Mutational study of a minibinder against quinol monooxygenase

The target was a bacterial quinol monooxygenase: MSDSKLYVIARVIASIDRIEETRELMVSLLEPTRRENGCIRYDLFQNRENPAEFTFIEEWQDQASLDAHLASPHIRDAIAKLPSLFVSGPVITLYDPVS

The starting binder was an 87-residue minibinder: EKEYYDEIDRIIKRLFDRLYDELEEIVRNPDKTDEEKAEAIIEAMKRVIDEIFDEMEREGGTPSAIFVQLLFRELKRVLEEVLRERR

Computed backbone of the complex, before any changes:
């Protein structure tokens, strides 16, 4: 059965006085996430014109892989730490490629 | 499936009510520095998160992206409310 890959964009706006702390925490998610089974892409971007905005661009092999990621210890840690760092978000949206 | 989500919702509500009380106690503790309060808040939030996710696993479910978003938002809302009512 050909199950389609999942494409995810997760976006947050950090408090302006917490940009560095937020960046460090989010960078800390990169290696543990990239080692997960089914993680095809997990890249972090900072908006050039609004440095408080961070975006993950993600690809997951299937729904089960994304589900495991969302329940992972490093995501649980982020859920505990990030509420004190955000003014807005996170917005986590799944996308289909148009091409 | 609907019965599963209703049960998880009841557990989450109970855990968040307890979290509110715990965070209020932390914020009001005159014996803690601001750094100690911040650490205790994160630890309290982590316990609630772990209890929720462990219960979801016990019931055979997994968190969705929408659920995780809502969890972030509710944790932030509770934290903001506790800090706003600080005396």

Every structure and every effect on binding described here was predicted by computation, and none was measured.

The first round put serine in place of binder Lys46, which lay against target Arg76, Asp77 and Ala80, and valine in place of Leu79, which met target Ser84. The result was a predicted loss. Ser46 only grazed target Ala80 and Val79 had no stable partner, suggesting that the shorter side chains lacked reach. The starting design remained the parent sequence, which changed only after a predicted gain.

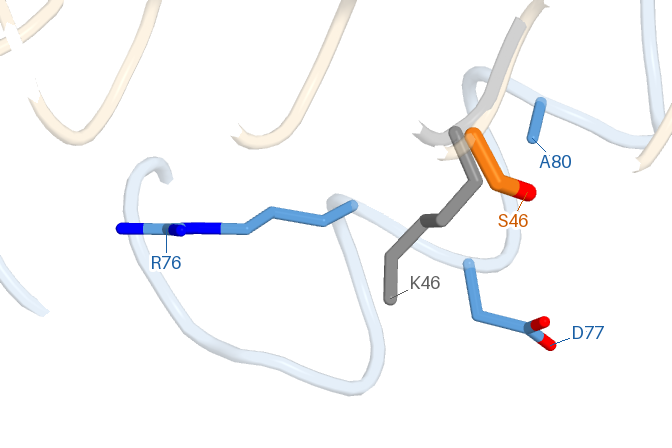
Serine (orange) in place of binder Lys46 (gray), with target Arg76, Asp77 and Ala80 (blue). Only one of the repeated predictions is pictured each time, with dashes for its possible hydrogen bonds; the description keeps to bonds found in a majority of the models.

Round two introduced valine in place of both Ile41 and Ile42 in the binder's second helix, and alanine in place of loop residue Pro63. Ile41 had no stable contact, Ile42 touched target Ala80 and Lys81, and Pro63 touched target Leu70 and Ala71. By the model, this variant was less likely to bind. Val42 made lighter contact, while Ala63 kept both partners. Removing proline may have loosened the loop, although no mutation was tested alone.

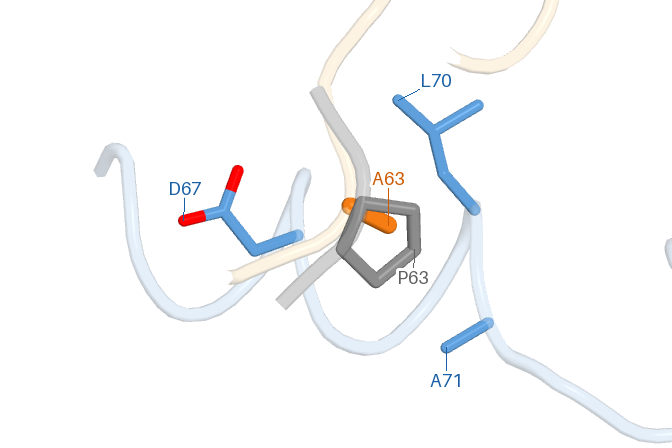
Alanine in place of binder Pro63, with target Asp67, Leu70 and Ala71.

In round three, tyrosine stood in place of both Met45, which rested on target Ala80, and Asp50, which formed a salt bridge with target Arg76. A large predicted loss followed. Tyr45 additionally reached target Pro83, and Tyr50 lay against target Arg76 and hydrogen-bonded to Asp77. These contacts probably could not repay the missing charge pair or the cost of fitting two bulky rings.

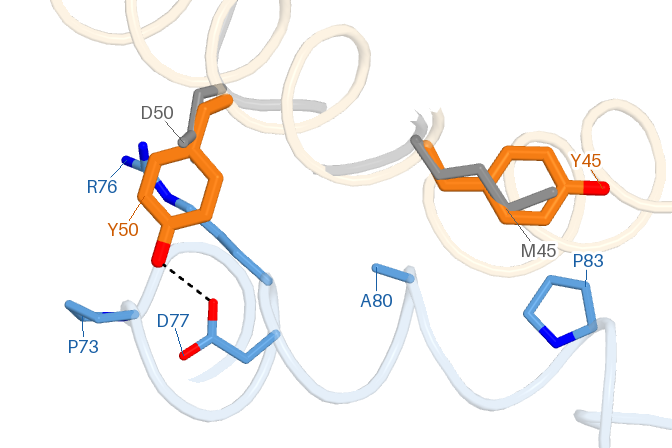
Tyrosines in place of binder Met45 and Asp50, with target Arg76, Asp77, Ala80 and Pro83.

Round four combined isoleucine in place of Leu15, valine in place of Ile42 and isoleucine in place of Thr62. Leu15, in the first helix, had no stable partner, Ile42 met target Ala80 and Lys81, and Thr62 hydrogen-bonded from the loop to target Asp67. The model judged binding less likely. Val42 kept only target Lys81, and Ile62 touched target Asp67 without the hydrogen bond. The contacts did not reveal which change mattered.

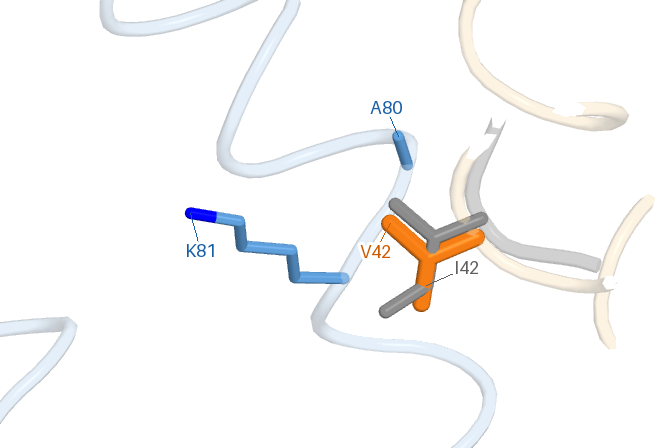
Valine in place of binder Ile42, with target Ala80 and Lys81.

The fifth round tried leucine in place of Ile42, beside target Ala80 and Lys81, and isoleucine in place of Leu71, which leaned from the third helix on target Ile79. This gave a predicted loss. Leu42 retained both partners, but Ile71 scarcely reached target Ile79. Because these isomers are similarly hydrophobic, side-chain shape was the likelier cause.

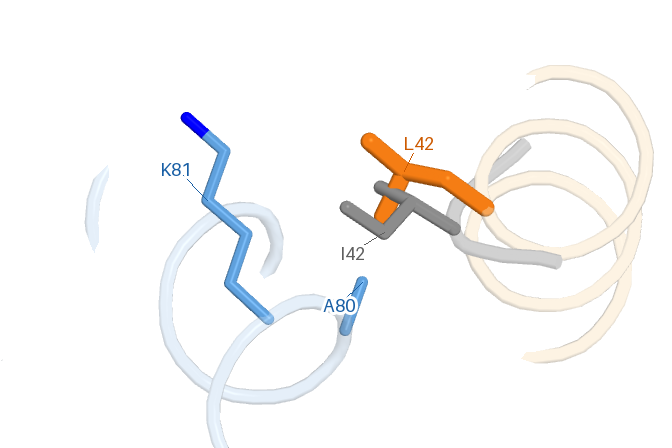
Leucine in place of binder Ile42, with target Ala80 and Lys81.

Round six placed phenylalanine in place of Ile42, the partner of target Ala80 and Lys81, and aspartate in place of Arg73, which brushed target Gly89. The variant was much less likely to bind, by the model. Both new residues kept those contacts, though binder Leu71 left target Ile79. The ring may have shifted the helices, or the charge reversal may have been costly, but the contacts explained little.

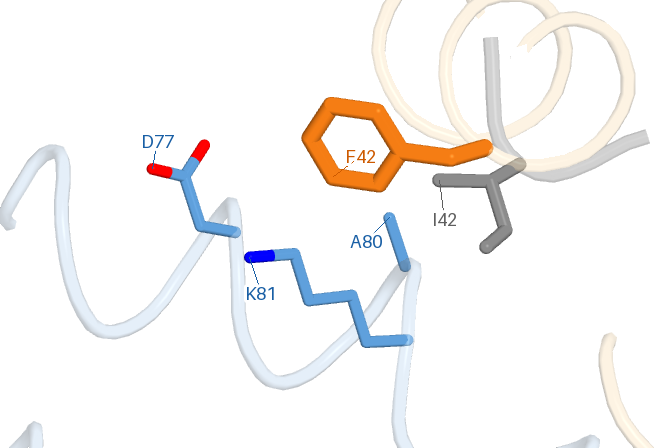
Phenylalanine in place of binder Ile42, with target Asp77, Ala80 and Lys81.

Round seven brought aspartate in place of Ile42, isoleucine in place of Pro63 and methionine in place of Leu71. The old residues touched, respectively, target Ala80 and Lys81, Leu70 and Ala71, and Ile79. The predicted loss was large. Ile63 preserved the loop contacts, but Asp42 had no stable partner and Met71 only skimmed target Ile79. A short, charged side chain plausibly suited the nonpolar packing at position 42 poorly.

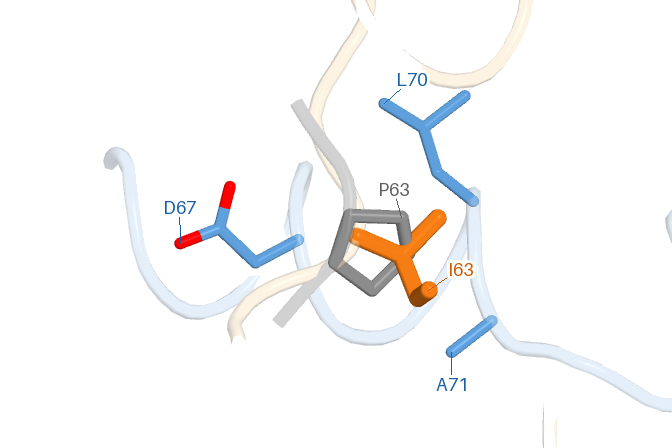
Isoleucine in place of binder Pro63, with target Asp67, Leu70 and Ala71.

The eighth round set tyrosine in place of Gln69 and histidine in place of Leu75, both in the third helix. Gln69 touched target Val91 and Ile92, hydrogen-bonding to the latter's backbone, while Leu75 covered target Ile79 and Pro83. Binding became much less likely in the model. Tyr69 made no lasting contact, and His75 kept target Pro83 and bonded to the Ala80 backbone. That bond apparently could not offset losing both the hold on the target strand and a nonpolar side chain.

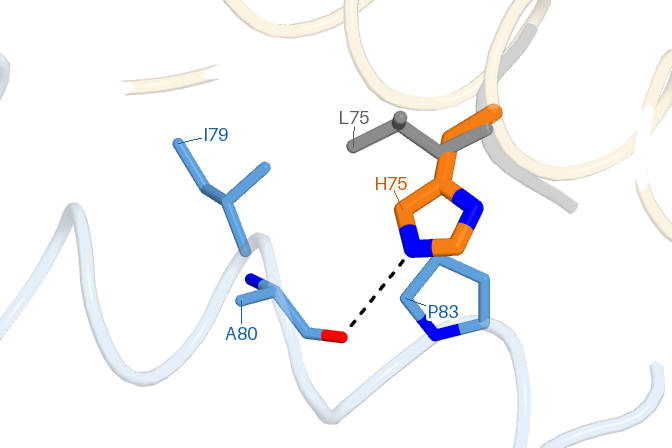
Histidine in place of binder Leu75, with target Ile79, Ala80 and Pro83.

Round nine paired methionine in place of Lys46, which spanned target Arg76, Asp77 and Ala80, with valine in place of Phe53, which touched target Ala71, Arg76 and Ile79. The pair produced a predicted loss. Met46 gave up target Arg76, the only partner Val53 retained. Valine was probably too small to cover the surface beneath the ring.

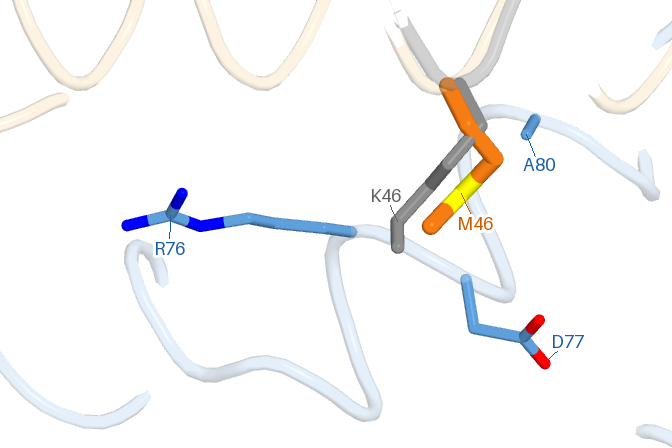
Methionine in place of binder Lys46, with target Arg76, Asp77 and Ala80.

Round ten used isoleucine in place of both Phe53 and Val68, and lysine in place of Pro63. Phe53 lay on target Ala71, Arg76 and Ile79, Val68 on target Leu70 and Ile79, and Pro63 on target Leu70 and Ala71. The model returned a large loss. Neither isoleucine held target Ile79, although Ile68 reached target Ile92, and Lys63 found no stable partner. Poorer coverage of this mostly hydrophobic patch was a likely cause.

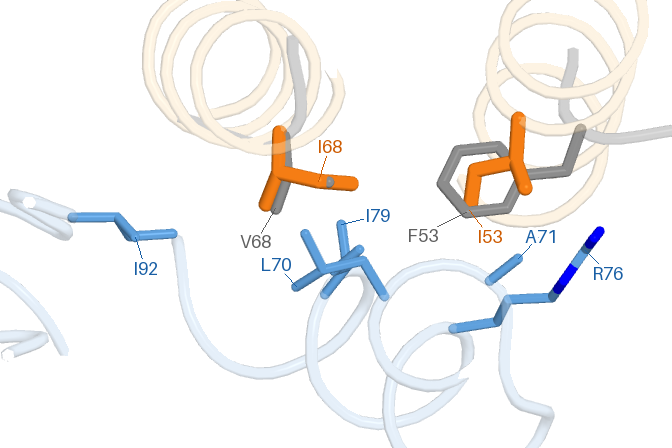
Isoleucines in place of binder Phe53 and Val68, with target Leu70, Ala71, Arg76, Ile79 and Ile92.

Round eleven put tryptophan in place of Pro63, methionine in place of Gln69 and leucine in place of Lys76. Pro63 sat on target Leu70 and Ala71, while the other two hydrogen-bonded to the target backbone, Gln69 at Ile92 and Lys76 at Pro83 and Phe86. There was a large predicted loss. The binder could not be placed reliably, so its new contacts were unknown. Neither methionine nor leucine can make those side-chain hydrogen bonds, which may have contributed.

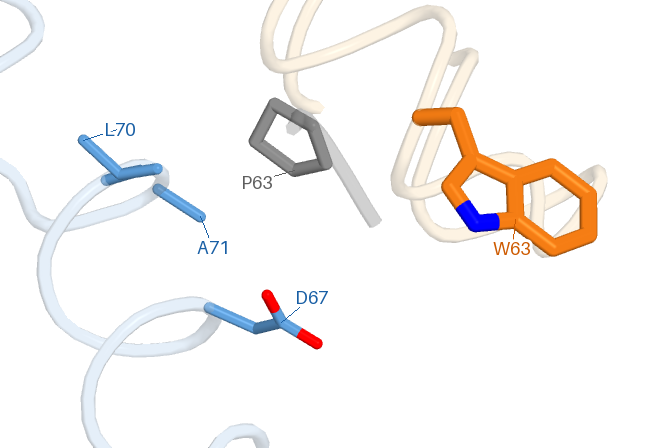
Tryptophan in place of binder Pro63, laid onto the parent's pose, with target Asp67, Leu70 and Ala71.

Round twelve combined isoleucine in place of Thr62, the hydrogen-bond partner of target Asp67, with leucine in place of Phe72, which sat among target Ala78, Ile79, Leu82, Pro83, Phe86 and Pro90. The outcome was a predicted gain, and both mutations entered the parent sequence. Ile62 still touched target Asp67, Leu72 kept target Ile79, Leu82, Pro83 and Pro90, and binder Met45 gained target Pro83. The smaller leucine may have let the helices settle more comfortably. Ile62 had also appeared in round four's loss, but neither mutation was isolated.

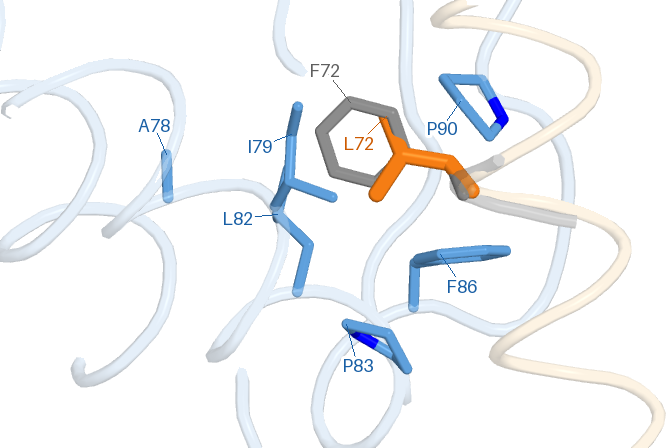
Leucine in place of binder Phe72, with target Ala78, Ile79, Leu82, Pro83, Phe86 and Pro90.

Round thirteen tested tyrosine in place of both Ile49 and Lys76, and threonine in place of Leu72. Ile49 touched target Arg76, Ile79 and Ala80, Lys76 bonded to the backbone of target Phe86, and Leu72 occupied the patch around target Leu82. By the model, the variant was far less likely to bind. No dependable arrangement of the complex emerged. Crowding by the rings and a small polar residue on a hydrophobic surface were both possible causes.

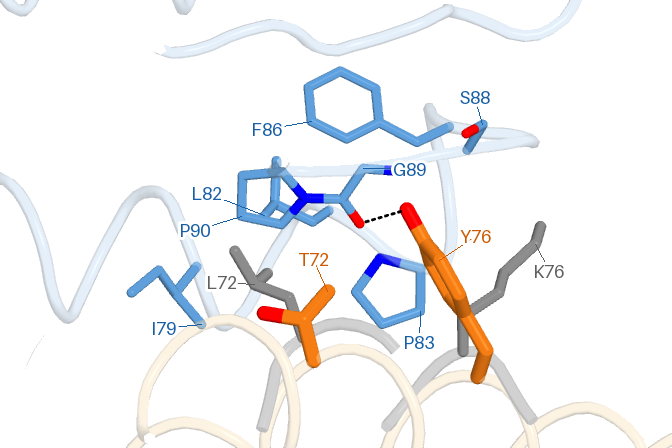
Tyrosine in place of binder Lys76 and threonine in place of Leu72, with target Ile79, Leu82, Pro83, Phe86 and Pro90.

In round fourteen, glutamine stood in place of Ile49, which lay across target Arg76, Ile79 and Ala80, and phenylalanine in place of Leu79, then touching target Pro83 and Ser84. A large predicted loss resulted. Phe79 kept both partners, whereas Gln49 bonded to the backbone of target Arg76 but left Ala80. Binder Asp54 also lost its salt bridge to target Arg76. Burying a polar amide may have cost more than its hydrogen bond returned.

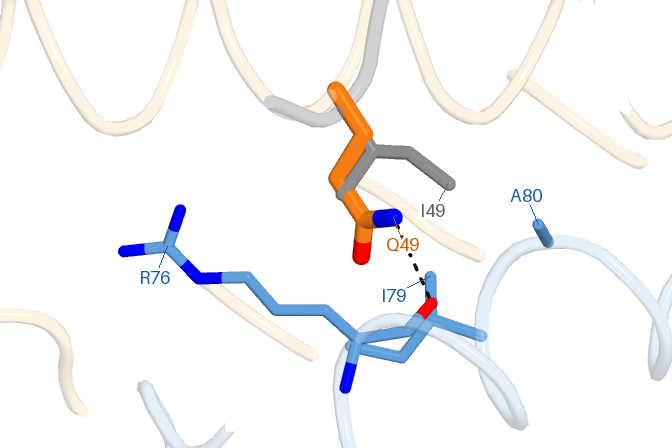
Glutamine in place of binder Ile49, with target Arg76, Ile79 and Ala80.

Round fifteen introduced tyrosine in place of Phe53, glutamine in place of Arg73 and alanine in place of Arg86. In this parent, Phe53 touched target Ala71 and Arg76, Arg73 bonded to the backbone of target Pro90, and Arg86 had no stable partner. The model found this variant more likely to bind, and all three mutations were carried forward. Tyr53 kept the ring's contacts and added a hydrogen bond to the backbone of target Leu70, while Gln73 only brushed target Gly89 and Pro90. The new hydroxyl offered a plausible explanation, though removing two positive charges could also have helped.

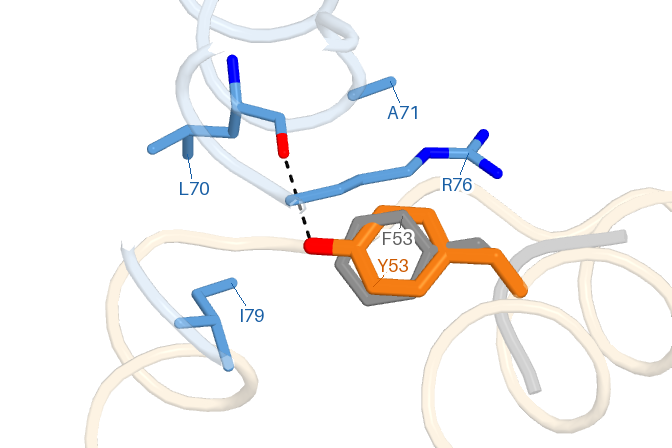
Tyrosine in place of binder Phe53, with target Leu70, Ala71, Arg76 and Ile79.

Round sixteen tried leucine in place of Ile42, now touching only target Lys81, and isoleucine in place of Tyr53, which engaged target Leu70, Ala71 and Arg76. This was a predicted loss. Ile53 kept the packing but lacked the hydrogen bond, while Leu42 added target Ala80, and binder Asp54 and Glu57 formed salt bridges with target Arg76. The tyrosine may have been worth more than these additions.

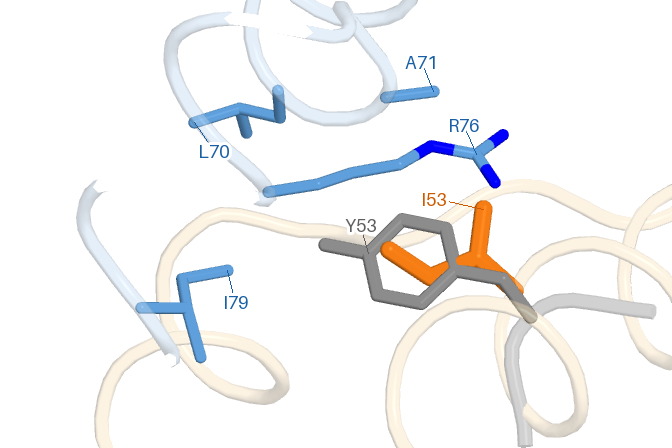
Isoleucine in place of binder Tyr53, with target Leu70, Ala71, Arg76 and Ile79.

Round seventeen set valine in place of Ile42, beside target Lys81, and isoleucine in place of Val78, which had no lasting target contact. Predicted binding was essentially unchanged, and the parent sequence was retained. Val42 still met target Lys81 and Ile78 remained unengaged, suggesting that a slightly smaller branched residue sufficed at position 42.

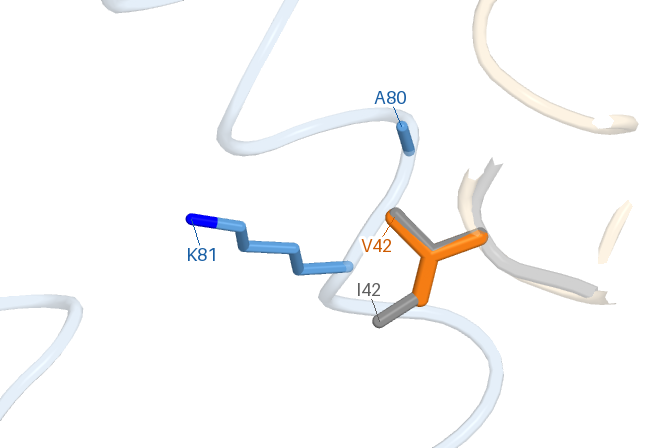
Valine in place of binder Ile42, with target Ala80 and Lys81.

Round eighteen brought glutamine in place of Lys46, asparagine in place of Leu72 and arginine in place of Leu75. Lys46 touched target Ala80, Leu72 target Ile79, Leu82, Pro83 and Pro90, and Leu75 target Pro83. The model rated binding far less likely. It gave no trustworthy placement, probably because polar and charged groups had replaced two leucines facing a hydrophobic surface.

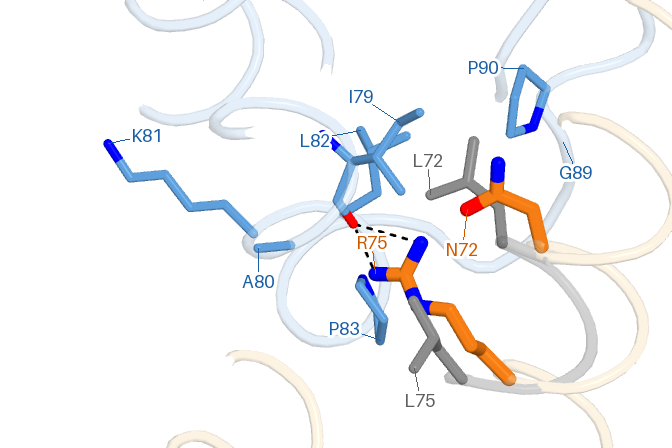
Asparagine in place of binder Leu72 and arginine in place of Leu75, with target Ile79, Leu82, Pro83 and Pro90.

The best design came from round fifteen and carried Tyr53, Ile62, Leu72, Gln73 and Ala86. It had a confidently modelled interface and a large predicted gain over the start. Its sequence was: EKEYYDEIDRIIKRLFDRLYDELEEIVRNPDKTDEEKAEAIIEAMKRVIDEIYDEMEREGGIPSAIFVQLLLQELKRVLEEVLREAR

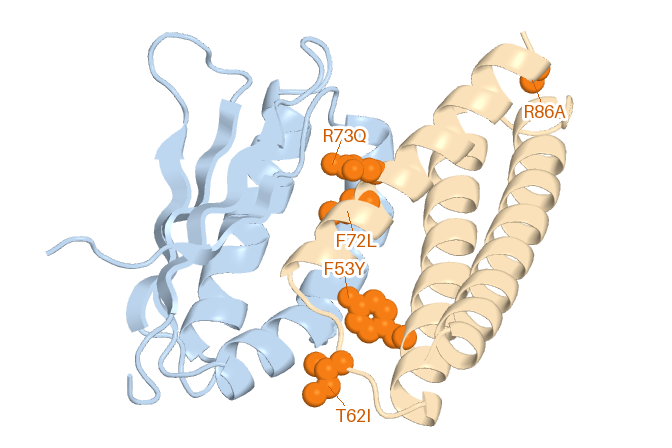
The final complex, with the target pale blue, the binder pale orange and the mutated side chains as orange spheres.

Overall, the predictions favored medium-sized nonpolar side chains over target Leu70, Ile79, Ala80, Leu82 and Pro83, supplied by binder Met45, Ile49, Val68, Leu71, Leu72 and Leu75. They also favored isoleucine or valine at binder position 42 and proline at 63. Around this core, the preferred design hydrogen-bonded through Tyr53, Gln69 and Lys76 to the backbone of target Leu70, Ile92 and Phe86, respectively, and paired Asp50 with target Arg76. Although mutations were always tested in combination, the predictions argued against polar residues at binder positions 42, 49, 72 and 75, aromatic rings at 42, 45 and 49, losing the ring at 53, and giving up the polar anchors at 50, 69 and 76.